Q: The target is a transmembrane regulator from Salmonella enterica I, possibly just one domain: MSQNNYLIDKRVILDCERMTLSCAGESITISESERSLLIAFYEGLFKKDDLINYVWGRKGVVVSDASYYKLINQLRGSFDKIGLKGASVVTRPRVGVLLSVSIETVE

The starting binder is an antibody Fv: VH: DVQLVESGGGLVQPGGSRKLSCSASGFTVSDDQMHWVRQAPEKGLEWVAYILRGANFAYYADTVKGRFTISRDDPKNTLFLQMTSLRSEDTAMYYCVRNHKGKGLREDYFWGQGTTLTVSS VL: DIVMTQATSSVPVTPGESVSISCRSSKSLELLKNINRLYWFLQRPGQSPQLLIYRASNRASGVPDRFSGSGSGTAFTLTISRLEAEDVGVYYCMQNLDQRHTFGAGTKLELK

Where does it sit?

A: The heavy chain meets target helix residues Y42, E43, D50 and Y54, along with S102 and E104. The light chain covers the target's hydrophobic L45, F46 and L98. Binder residues are labelled heavy or light, unlabelled residues are the target's, and numbering runs sequentially along each chain. All structures and binding effects here are computed, not measured.

Q: Heavy K101 lies against Y42 and hydrogen-bonds to its backbone, while heavy L105 rests on S102 and E104. Is heavy K101W+L105M worth it?

A: Probably not; binding is predicted to fall sharply. No reliable pose emerges. Tryptophan may be a poor replacement for a slender, charged donor, but the methionine could also contribute.

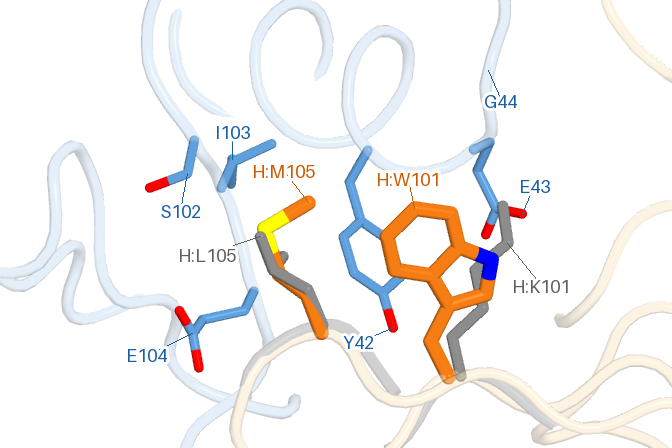
Heavy K101W+L105M overlaid on the earlier pose near Y42, S102 and E104, with old side chains gray, new ones orange and target residues blue. Dashes in these pictures mark polar contacts in a single prediction; the description keeps to bonds found in a majority of the models.

Q: Heavy R53 touches Y42, hydrogen-bonds to Y6 and salt-bridges E43. Light L31 contacts F46 and L98, and its backbone bonds to R92. True or false: heavy R53N+L105I + light L31Y strengthens binding.

A: False; predicted binding gets far weaker, with no dependable pose. Asparagine gives up the charge and tyrosine may crowd the hydrophobic patch, though neither effect is isolated.

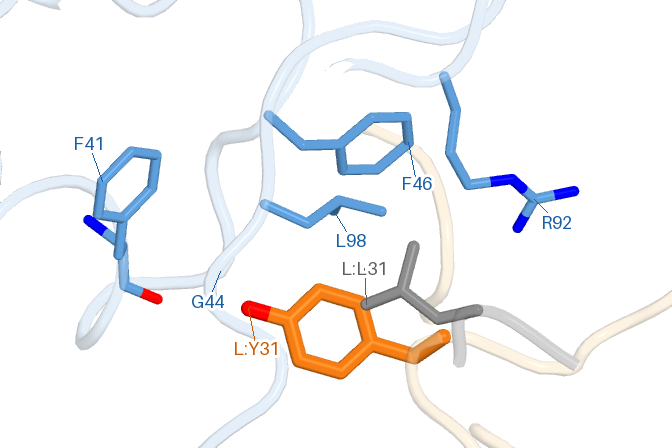
Light L31Y overlaid on the earlier pose near F46, R92 and L98.

Q: Heavy G54 has no lasting target contact. Is heavy G54R an upgrade or a downgrade?

A: A predicted upgrade, and it becomes the incumbent. The arginine reaches the target's N-terminus, touching M1 and Q3 and hydrogen-bonding to N4 and the S2 backbone. A long donor apparently finds partners that glycine cannot reach.

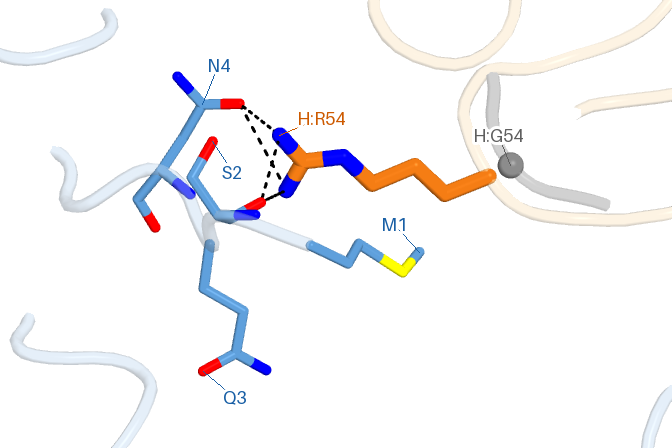
Heavy G54R beside M1, S2, Q3 and N4.

Q: Heavy F57 leans on N53, heavy L105 on S102 and E104, and light R37 has no steady partner. Is heavy F57G+L105M + light R37S worthwhile?

A: Probably not; a steep loss is predicted, and the pose is uncertain. Glycine removes a whole ring's worth of packing, one plausible cause among three changes.

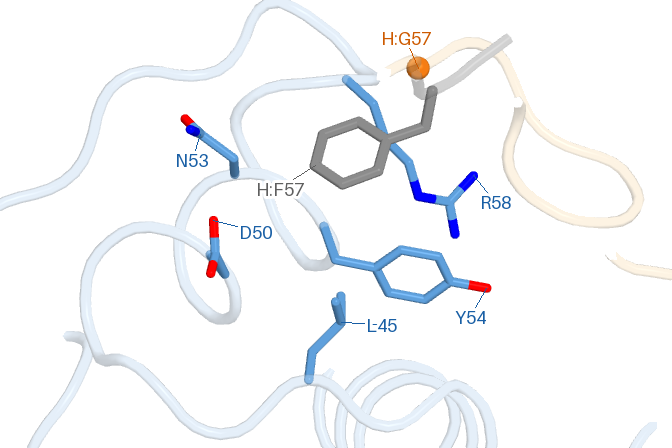
Heavy F57G overlaid on the earlier pose near N53 and Y54.

Q: Heavy R53 pairs with E43, the heavy G104 backbone bonds to E104, and light L97 grazes F46. True or false: heavy R53K+G104V + light L97N helps.

A: False; modelled binding is much weaker. Without a trustworthy pose the cause is unclear, although valine might disfavor a loop shape that glycine allows.

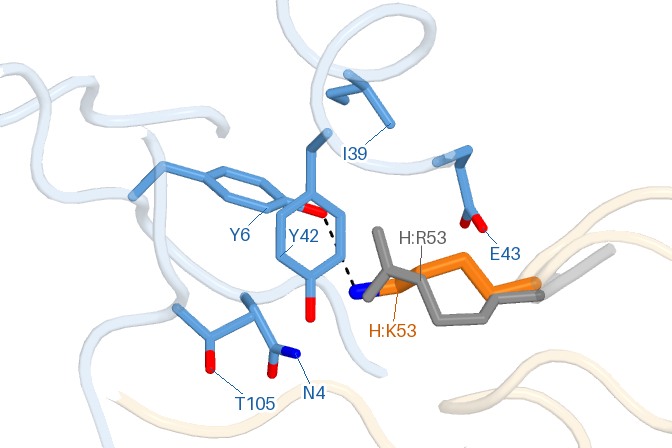
Heavy R53K beside Y6, Y42 and E43.

Q: Light D98 forms a salt bridge with K47. Is light D98T an upgrade or a downgrade?

A: A large predicted downgrade, leaving no convincing pose. Since this substitution stands alone, it suggests that the negative charge facing K47 matters.

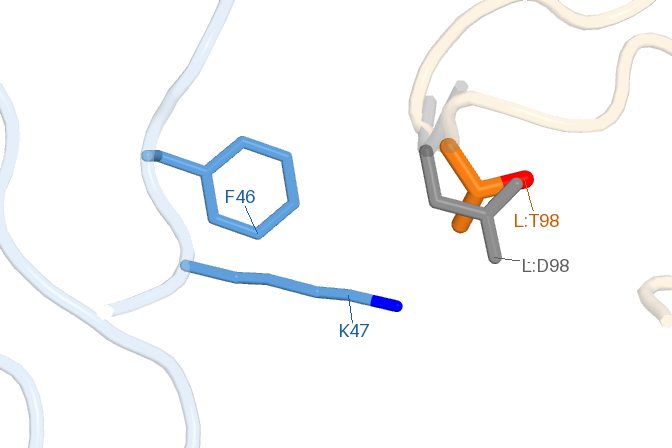
Light D98T overlaid on the earlier pose near F46 and K47.

Q: Heavy R53 and heavy K103 salt-bridge E43 and E107 respectively, and light L31 covers F46 and L98. Is heavy R53K+K103A + light L31V worth it?

A: Probably not; binding is expected to drop greatly, and no pose is secure. Removing a charge while shortening two other contacting side chains may cost too much together.

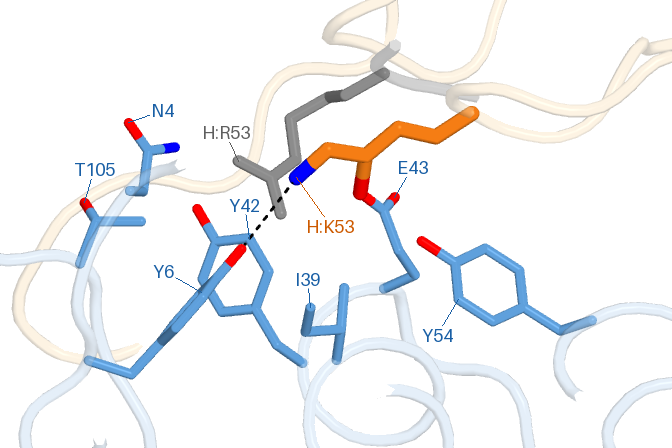
Heavy R53K with Y6, Y42, E43 and Y54.

Q: Heavy R53 still engages Y6, Y42 and E43, heavy F57 meets N53, and light L97 skims F46. True or false: heavy R53P+F57I + light L97Y strengthens binding.

A: True, predicted binding improves, making this the incumbent. Proline keeps only packing against E43, isoleucine settles against Y54 and R58, and tyrosine lies on F46. Heavy K101 gains a hydrogen bond to the E43 backbone, and light R37 replaces light Q99 in bonding to the G44 backbone. Better packing may explain the gain, but no single substitution can claim it.

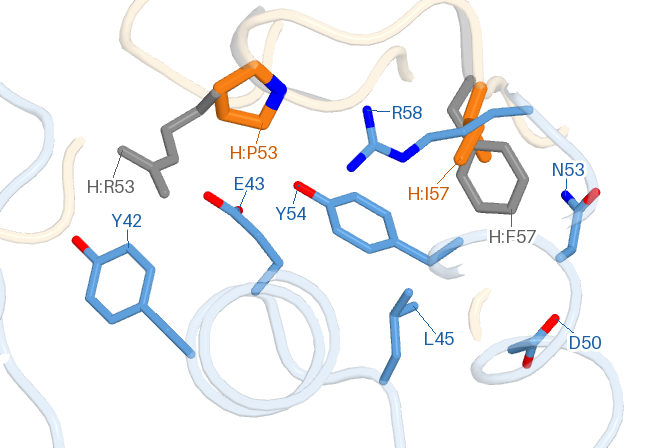
Heavy R53P+F57I beside E43, N53, Y54 and R58.

Q: Heavy K103 now only brushes E104 and E107. Is heavy K103P worth making?

A: Not for binding; essentially no change is expected, so the incumbent stays. Proline rests on E107 and heavy R54 touches M1, but heavy K101 loses its bond to the E43 backbone. These shifts may cancel.

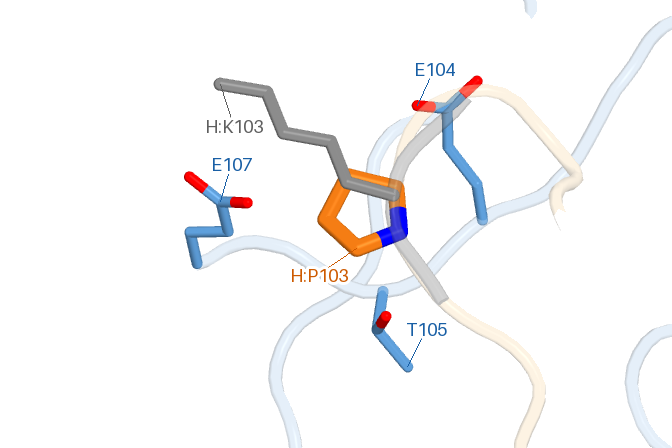
Heavy K103P beside E104, T105 and E107.

Q: Heavy Q33 hydrogen-bonds to both the side chain and backbone of E43. With that same proline, is heavy Q33G+K103P an upgrade or a downgrade?

A: An upgrade in the predictions, and both substitutions carry forward. Glycine makes no steady contact, proline meets E107, and heavy K101 again loses its E43 backbone bond. However, heavy R54 now salt-bridges E43, light D98 packs against F46 and K47, and light K27 no longer sits near the like-charged K47. Proline alone is neutral, so the glycine seems decisive in this pairing, perhaps by freeing E43 for a charged partner.

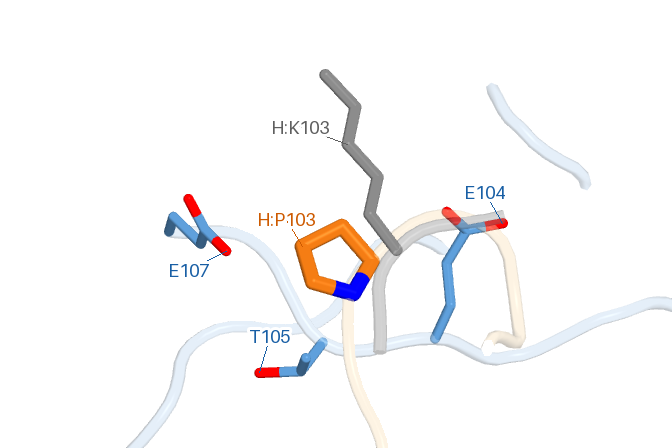
Heavy K103P with E104, T105 and E107.

Q: Heavy D31 bonds to S2, heavy P53 touches E43, and heavy P103 touches E107. True or false: heavy D31E+P53I+P103V improves binding.

A: False; computed binding is far weaker. Glutamate shifts to Q3 and N4, isoleucine contacts I39, Y42 and E43, and valine hardly reaches E104 and T105. Several hydrogen bonds appear, but the heavy R54 salt bridge and the packing of light D98 against K47 go. The contacts do not readily explain so large a loss.

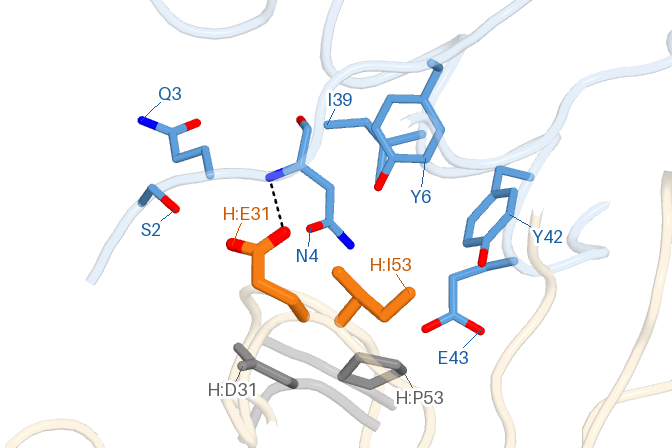
Heavy D31E+P53I near Q3, N4, I39, Y42 and E43.

Q: Heavy P53 sits against E43, heavy I57 against Y54 and R58, and heavy L105 against S102 and E104. Is heavy P53R+I57F+L105G worth it?

A: Probably not; binding is predicted to fall. Arginine takes the E43 salt bridge from heavy R54, phenylalanine moves to L45 and N53, and glycine scarcely meets E104. The packing given up by isoleucine and leucine is a likely cost.

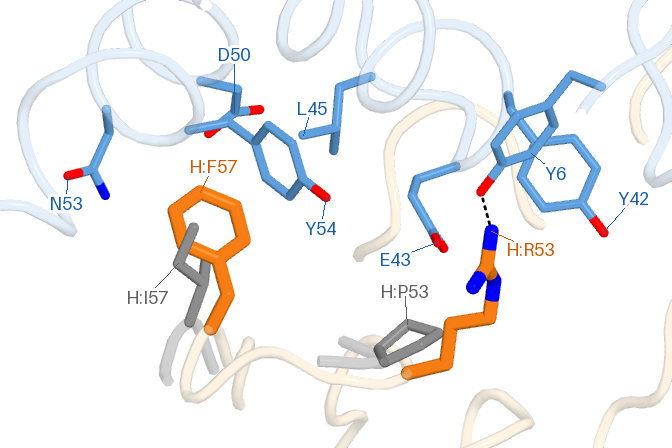
Heavy P53R+I57F near Y6, E43, L45 and N53.

Q: And heavy I57W alone, replacing the isoleucine on Y54 and R58: upgrade or downgrade?

A: A modelled downgrade. Tryptophan contacts N53 instead. A compact, branched side chain seems to fit this helical surface better than a large ring.

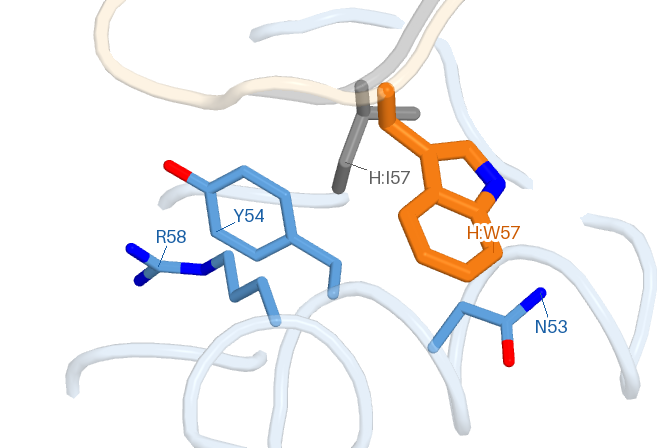
Heavy I57W beside N53, Y54 and R58.

Q: Heavy P53 touches E43, heavy R54 salt-bridges it, and heavy A55 grazes Y54 and R58. True or false: heavy P53R+R54Y+A55V strengthens binding.

A: False; predicted binding is essentially unchanged, and the incumbent stands. The new arginine pairs with E43, tyrosine only skims the N-terminus, and valine packs against Y54 and R58. The positive charge can apparently come from either position.

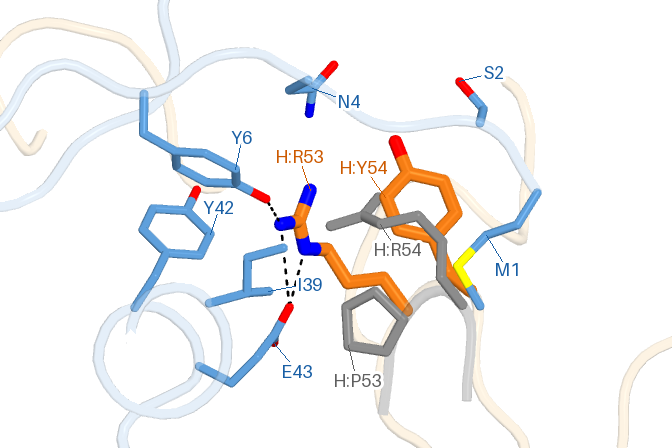
Heavy P53R+R54Y near M1, S2, N4, Y6 and E43.

Q: Is it worth trading the proline's E43 contact for heavy P53R alone?

A: Not for binding; no real change is expected, so proline stays. Arginine regains Y6, Y42 and the E43 salt bridge, while heavy R54 gives up that bridge and bonds to N4. This looks like an even exchange, and it points to the other two substitutions as the trouble in heavy P53R+I57F+L105G.

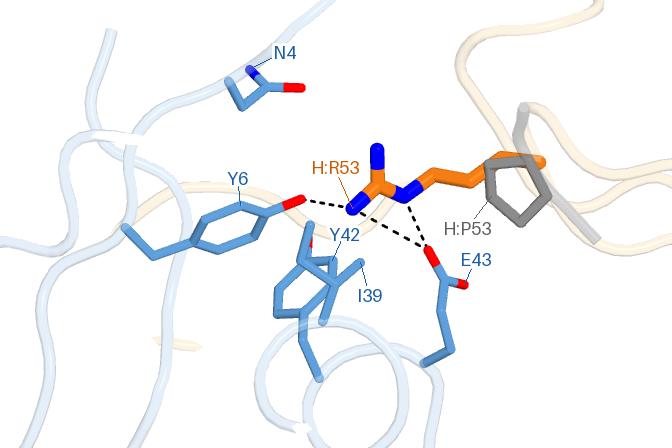
Heavy P53R beside N4, Y6, Y42 and E43.

Q: Heavy H100 and light E30 lack steady contacts, whereas light L31 engages F46, L98 and R92. Is heavy H100Y + light E30L+L31T an upgrade or a downgrade?

A: A downgrade, by prediction. None of the new residues holds a target contact, and light D98 loses its packing on K47. Light L32 picks up V90 and R92, and light K33 reaches L99, but that may not repay the loss of leucine from the hydrophobic patch.

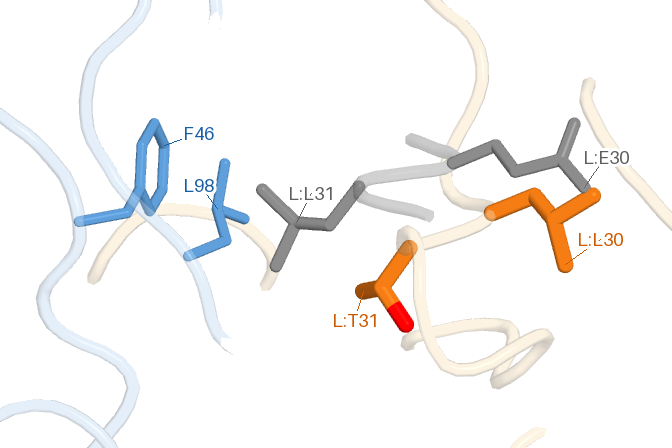
Light E30L+L31T with F46 and L98.

Q: Light R37 just brushes G44, while light D98 contacts F46 and salt-bridges K47. Is light R37Y+D98N worth it?

A: Probably not; a severe loss is predicted, with no reliable pose. Tyrosine may contribute, but asparagine, like threonine earlier, removes the charge opposite K47, here while keeping nearly the same shape.

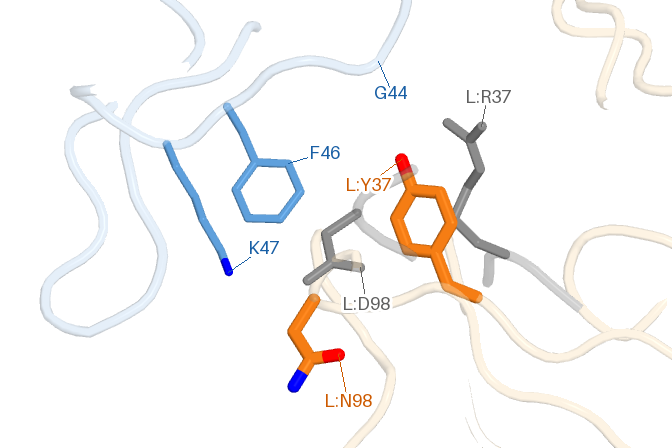
Light R37Y+D98N with G44, F46 and K47.

Q: Which design comes out best?

A: The one carrying heavy Q33G+R53P+G54R+F57I+K103P + light L97Y. It has a confidently modelled interface and is predicted to bind far better than the start: VH: DVQLVESGGGLVQPGGSRKLSCSASGFTVSDDGMHWVRQAPEKGLEWVAYILPRANIAYYADTVKGRFTISRDDPKNTLFLQMTSLRSEDTAMYYCVRNHKGPGLREDYFWGQGTTLTVSS VL: DIVMTQATSSVPVTPGESVSISCRSSKSLELLKNINRLYWFLQRPGQSPQLLIYRASNRASGVPDRFSGSGSGTAFTLTISRLEAEDVGVYYCMQNYDQRHTFGAGTKLELK

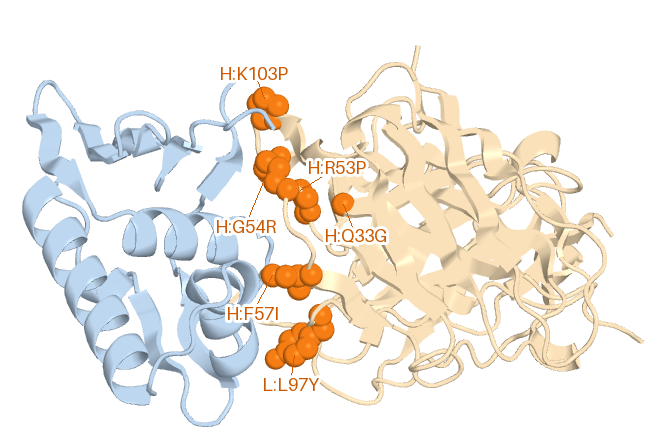
The whole final complex, with the target pale blue, the binder pale orange and side chains that differ from the start as orange spheres.

Q: So what does this target want from a binder?

A: The predictions favor two charged anchors: aspartate at light 98 facing K47, and arginine at heavy 53 or 54 facing E43, supported by heavy K101. Glycine at heavy 33, alongside proline at heavy 103, appears to help the heavy R54 pairing form.

Around those anchors they favor well-fitted packing: leucines at light 31 and 32 and tyrosine at light 97 over the F46 and L98 patch, isoleucine at heavy 57 against Y54 and R58, and leucine at heavy 105 on S102 and E104.

They argue against neutralizing light 98 or placing tryptophan at heavy 57. Replacing light L31, heavy K101, heavy G104 or heavy L105 also looks risky, though that evidence comes only from combined substitutions.